The target is SecB, a bacterial protein-export chaperone, here from Fokinia.

Target sequence: MENSDKATSSLEGQQVPVLEVQFQFLKDLSFESNGHYISSESPIQQDIRVSFDVNVVVFDVRNTYDVVLNCKVESMFKEQLVFVVELQYCARITIAEHVSEQDREIMLFVTTPTLLFPYVRNIVSDVACLGSYPVLLLAPFDFAALYARKKSE

The site centres on the SecB strand from V135 to L138. Around it lie a second strand carrying I48, V50 and F52, loops that include I44 and A139 to F141, and a helix bearing A145 and R149.

The starting binder has 66 residues: QRFRSREEMLRALREFLERYKAEGKDPEAAERVLAQMEANAGKPPEYAPAFLMPKEMAEAFQRFLQ

The predicted pose of the binder on its target:
Amino acid sequence: MENSDKATSSLEGQQVPVLEVQFQFLKDLSFESNGHYISSESPIQQDIRVSFDVNVVVFDVRNTYDVVLNCKVESMFKEQLVFVVELQYCARITIAEHVSEQDREIMLFVTTPTLLFPYVRNIVSDVACLGSYPVLLLAPFDFAALYARKKSE
Amino acid sequence: QRFRSREEMLRALREFLERYKAEGKDPEAAERVLAQMEANAGKPPEYAPAFLMPKEMAEAFQRFLQ
């Protein structure tokens, strides 16, 4: 089975990866649930708001970075909080020294968050289930669009 | 992750929901998810749509994707 955490085209390890994920971890998670205390005469129809943000911690040793994917999911009903999930999911990565500054930024703010998104989607879905809510499905997110917008600000 | 893009996921979800509704399994829940899809249409690409669906429907969607 090939390791999907590497952004490289390698055949049996004959090439040094330009981007390598050392490990991943959940850095922070919070959950607030209020939906079971909301009084309603009909099924609660929820407005879901999802936001992402990406932060990078630079280590001077060995071209090493922590890429932190922040996710917040708010569910609302008639201005009342149904639930909120906030998390920070982190990957420690290395990028080859010869990678250009522009390609390095893309790897940090687009490539790596895209690799982390499925893990975040699963965590958010599992937390909502633990709160006895219906299954929460996050659609794929366009981290390249987020990067482009922030760069123009 | 089966989908590479939001557009691919939304197209599959719409097809699934129309079939699910036509089968009469939980048409009110299917209509709620379809309405959420319409509410999200036209929003900027950095907006991340999310959907809430009953567990049985979510499981059926996973089977549909296979």

Binder F51 and M53 form backbone hydrogen bonds with target L137 and V135, pairing strand with strand. The preceding binder loop places A48 against target V50, F52 and F141, and E46 beside target R149. Every structure and binding outcome here comes from computation, not from experiment. Each round makes substitutions in the binder and is compared with the current lead, the best design so far.

Round 1 tries S5A/P54L, and the predicted effect is strongly negative. Both original loop residues only graze the target, S5 at P140 and P54 at P134, yet the variant cannot be placed reliably. Proline may hold the backbone in shape where the binder strand ends, though neither substitution is tested alone.

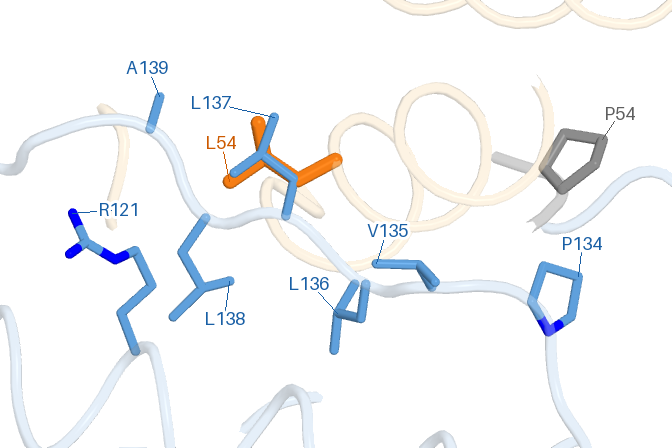
P54L, laid onto the earlier pose, near target P134 to A139, with the old side chain gray, the new one orange and target residues blue. Dashes in these pictures mark polar contacts in a single prediction; the text counts only contacts that most of the models share.

With Q1W/Q36S in round 2, predicted affinity is essentially unchanged. Binder Q1 only brushes target P118, whereas W1 lies against target L137 and makes a backbone hydrogen bond to target R121. S36 gives up a faint touch on target Q46. New contacts at a chain end, which is often mobile, need not bring a gain.

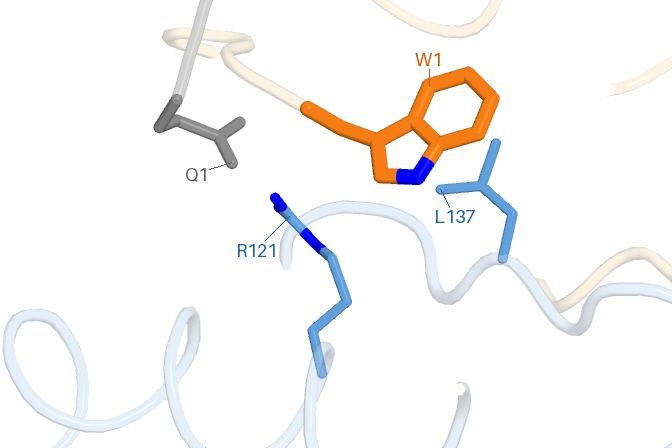
Q1W with target R121 and L137, the old binder laid onto the new pose.

Round 3, F3D/A58G, ranks about level with the current lead. Binder F3 hardly reaches target P140, while D3 meets target P118 and forms a salt bridge with R121. Glycine at binder position 58 loses most of alanine's contact with target V135, so gains and losses may cancel.

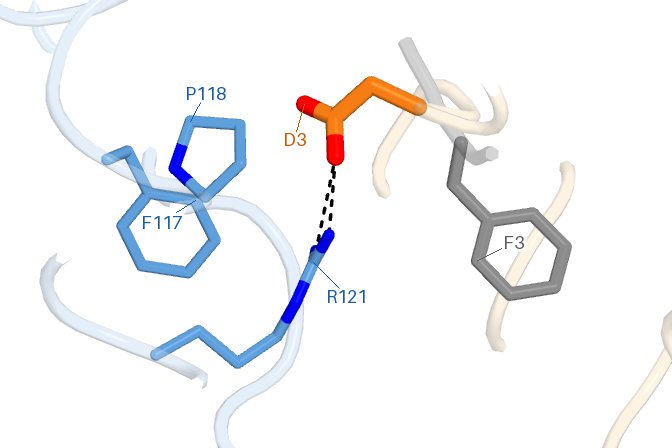
F3D with target F117, P118 and R121, the old binder laid onto the new pose.

A48W/F61V, in round 4, is expected to be a far weaker binder. No dependable pose emerges. Tryptophan may be too bulky for the space alanine occupies among target V50, F52 and F141, and valine may be too short to replace binder F61 against target L137.

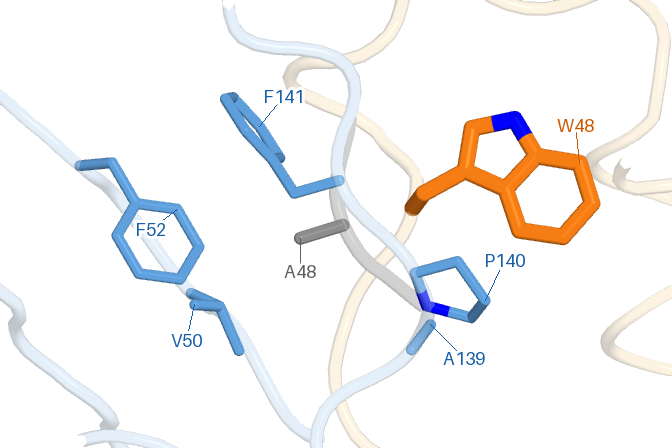
A48W beside target V50, F52 and A139 to F141.

Round 5 brings Q1E/A48S, and the predicted effect is neutral. Serine keeps alanine's contacts with target V50 and F141, loses F52, and hydrogen-bonds to the backbone of target A139. Binder E1 merely skims target R121. A small polar group seems tolerable at position 48, perhaps because its hydroxyl finds a partner.

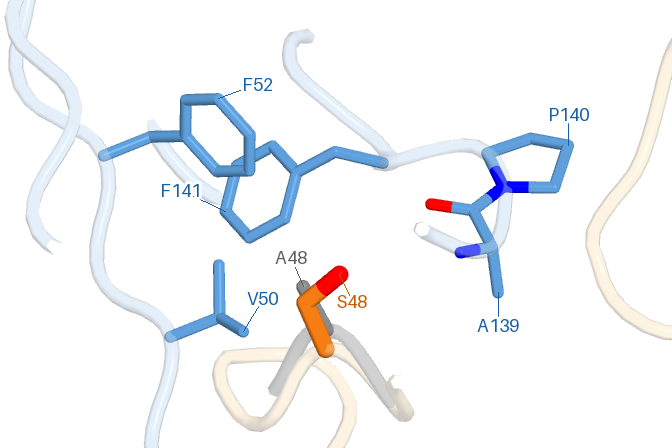
A48S beside target V50, F52 and A139 to F141.

In round 6, A48V/P49G, predicted affinity increases. Valine touches the same target V50, F52 and F141 as alanine, plausibly filling this hydrophobic patch better. Glycine gives up proline's packing on target A139 but preserves the backbone hydrogen bond to it. Binder R6 trades its hydrogen bond to target P140 for contact with A139. The credit cannot be divided, and both substitutions enter the current lead.

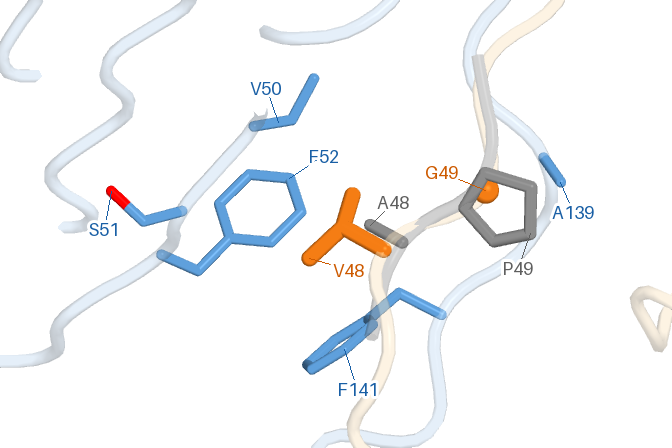
A48V/P49G with target V50, S51, F52, A139 and F141.

Round 7 tests L52P, which ranks lower. In the binder strand, leucine reaches target I44, Q46, I48, P134 and L136, while proline retains only I48 and L136. Proline also lacks an amide hydrogen and suits strands poorly, so both lost packing and backbone strain are likely costs.

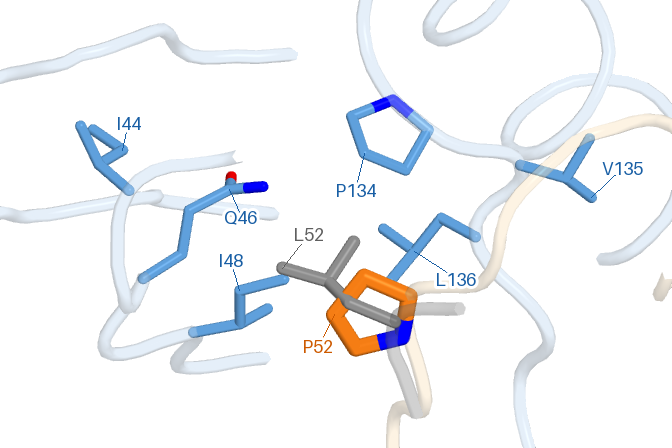
L52P among target I44, Q46, I48 and P134 to L136.

For R32Q/E46D, round 8, the predicted effect is positive. Binder Q32 rests on target I44 and Q45 just as arginine does. In the current lead, binder E46 touches target R149 without its initial salt bridge. The shorter aspartate restores that charge pair and takes over contact with target A145 from binder P45. This is the likelier source of the gain, and both substitutions are carried forward.

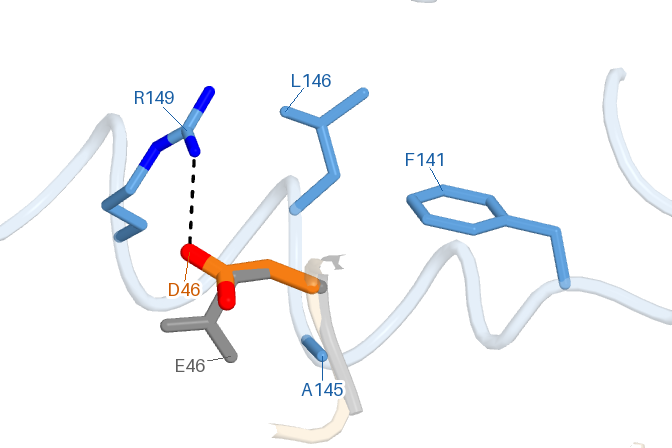
E46D with target F141, A145, L146 and R149.

Predicted affinity decreases with R6Q/Q36M in round 9. Binder Q6 still lies on target A139, and M36 is as marginal at target I44 as glutamine. Elsewhere, binder D46 gains target F141, while binder M53 loses its packing on target L137. The contacts at the substituted positions do not explain the decline.

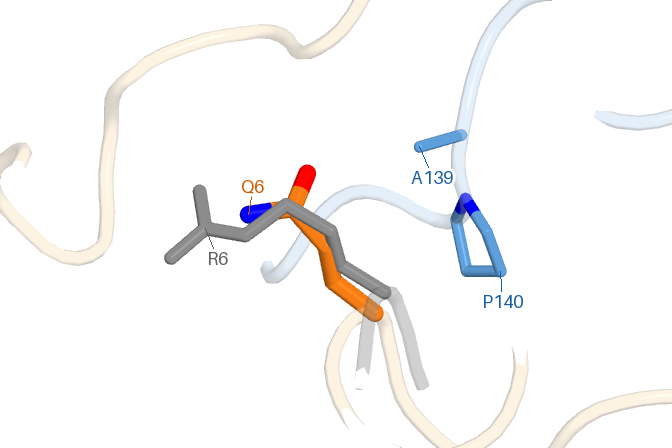
R6Q near target A139 and P140.

Round 10 makes V48Y alone, giving what is expected to be a weaker binder. Tyrosine keeps valine's partners and adds target S51, but binder R6 comes away from target A139. The ring probably demands more room than the patch offers, so touching more residues need not mean fitting better.

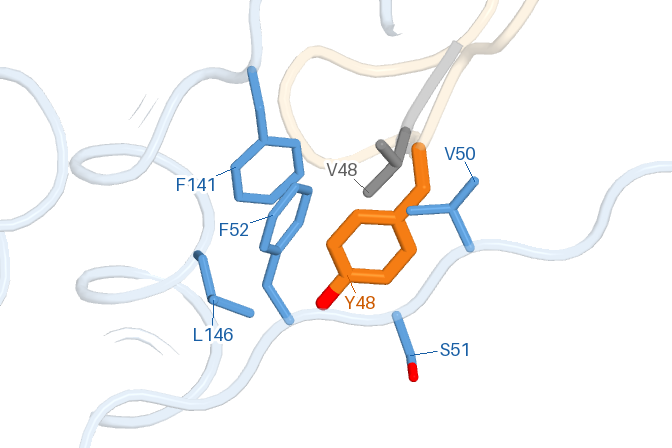
V48Y with target V50, S51, F52, F141 and L146.

K55I, in round 11, leaves predicted affinity about where it is. Isoleucine settles against target V135, which lysine barely reaches. The pairing is chemically sensible, but it brings no clear benefit and the current lead keeps lysine.

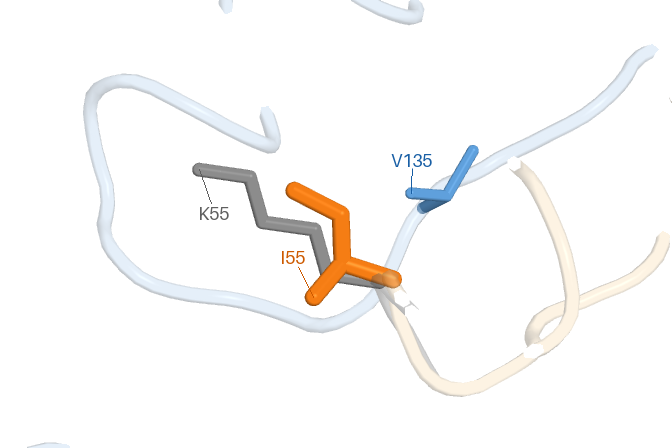
K55I next to target V135.

The round 12 variant, M37L, ranks higher and becomes the current lead. Neither side chain makes lasting contact with SecB, and binder L52 even loses target I48, so the contacts leave this gain unexplained. Leucine in the binder's second helix might steady the fold.

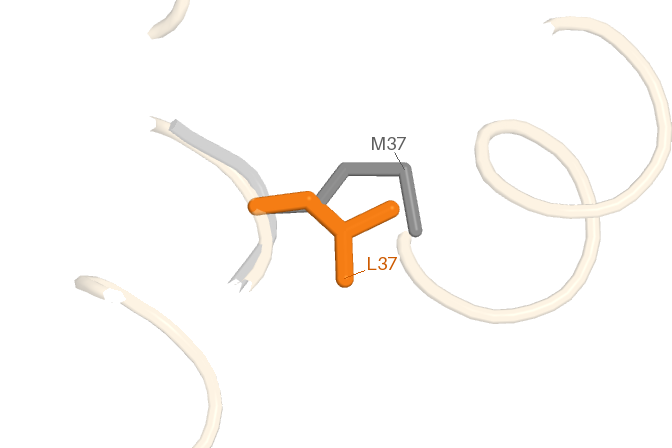
M37L, with no target residue close enough to be drawn.

Round 13 combines V48M/A58W, and the predicted effect is negative. Methionine, like tyrosine, adds target S51 to valine's partners, and W58 stays on target V135. Binder A50 and L52 pick up target L138 and I48 respectively, but binder R6 loses target A139 and binder M53 its packing on target L137. Either larger side chain could be shifting the binder.

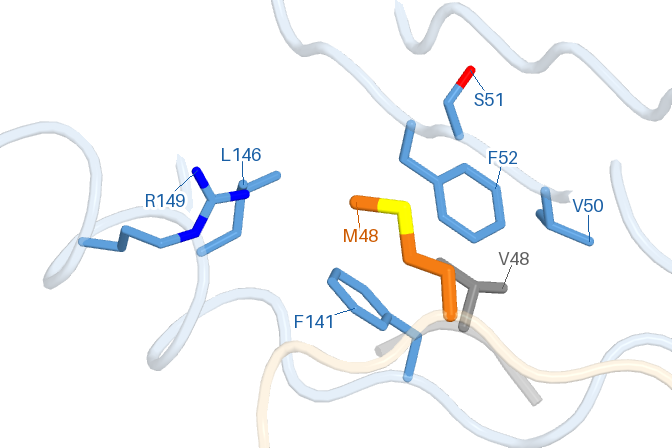
V48M with target V50, S51, F52, F141, L146 and R149.

With R4W/V48L in round 14, predicted affinity decreases sharply. Binder position 4 remains almost clear of target P140, and leucine meets the same target residues as valine. Again binder R6 loses target A139 and binder M53 its packing on target L137. Crowding at position 48 would fit the earlier rounds, but the contacts do not account for so large a fall, and tryptophan may share the blame.

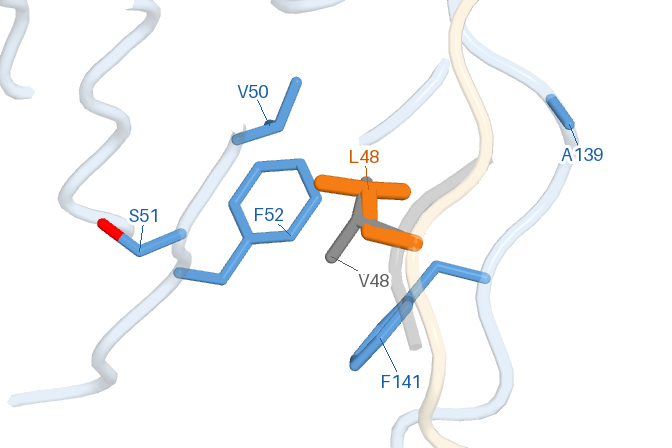
V48L with target V50, S51, F52, A139 and F141.

Round 15, D46N/L52F, ranks lower. Uncharged asparagine forfeits the salt bridge to target R149 and most of the contact with target A145. Phenylalanine keeps leucine's partners and extends to target F83, Y133 and V135. The lost charge pair is a plausible cause, although the larger ring may also fit poorly.

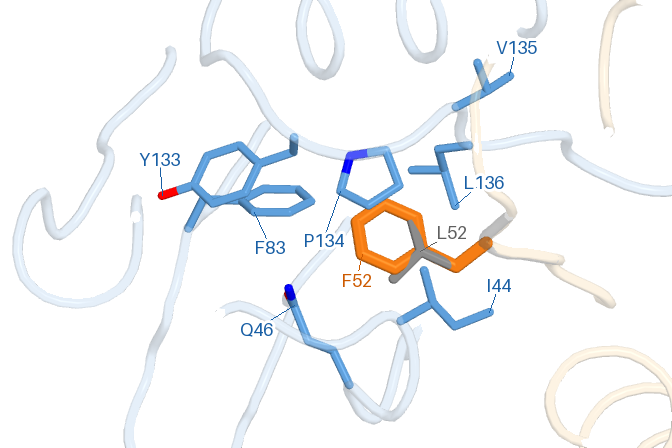
L52F among target I44, Q46, F83 and Y133 to L136.

R6V/P45L, in round 16, is expected to bind more weakly. Valine only brushes target A139, where the long arginine lies against it. Leucine, like proline, stays at the fringe of target F141, D142 and A145, and binder M53 loses its packing on target L137. Shorter reach at position 6 or a looser loop at 45 could be responsible.

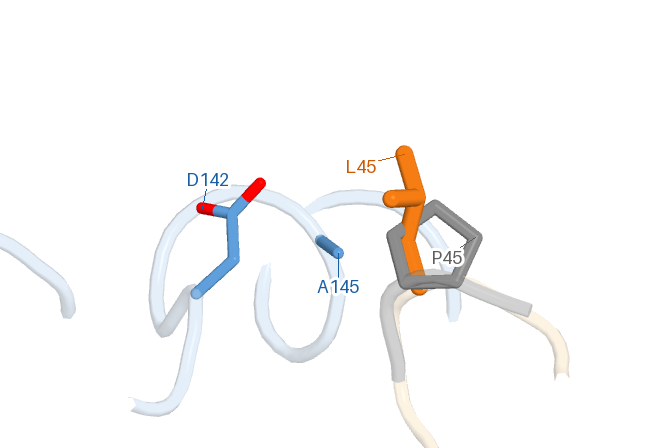
P45L near target D142 and A145.

Round 17 introduces F3A/R4N, with little change in predicted affinity. Alanine gives up most of the contact binder F3 now makes with target P140, and position 4 stays peripheral. As in the other rounds that alter binder positions 1 and 3, this end of the chain appears forgiving.

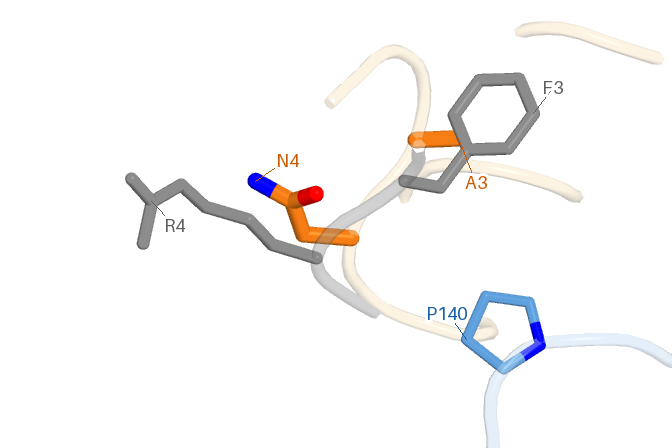
F3A/R4N near target P140.

The best design overall is the round 12 lead, carrying R32Q/M37L/E46D/A48V/P49G. It ranks far higher than the start, and its interface is predicted with confidence.

Final sequence: QRFRSREEMLRALREFLERYKAEGKDPEAAEQVLAQLEANAGKPPDYVGAFLMPKEMAEAFQRFLQ

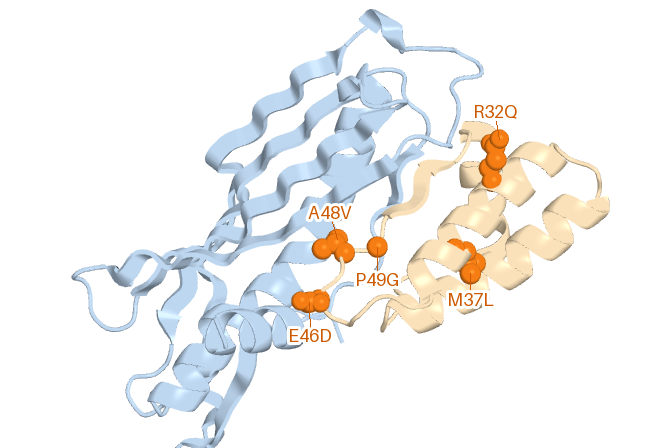
The whole final complex, with the target pale blue, the binder pale orange and side chains that differ from the start as orange spheres.

Against SecB, the predictions favor a binder that pairs along the target strand, with backbone hydrogen bonds from binder positions 49, 51 and 53 to target A139, L137 and V135. Binder position 48 does best with a compact hydrophobic side chain against target V50, F52 and F141, namely valine, with glycine next to it. Position 52 suits leucine, spanning target I44, Q46, P134 and L136. Position 46 favors an acid, aspartate in the best design, facing target R149. Binder R6 and M9 cover the region around target A139, and leucine is preferred at binder position 37, away from the interface.

The predictions argue against side chains larger than valine at binder position 48 and against proline at 52. With less certainty, since these substitutions come in pairs, they also discourage removing the charge at 46 or replacing binder R6, P45, P54 or F61. Extra contacts at the binder's N-terminus or at position 55 bring no clear predicted gain.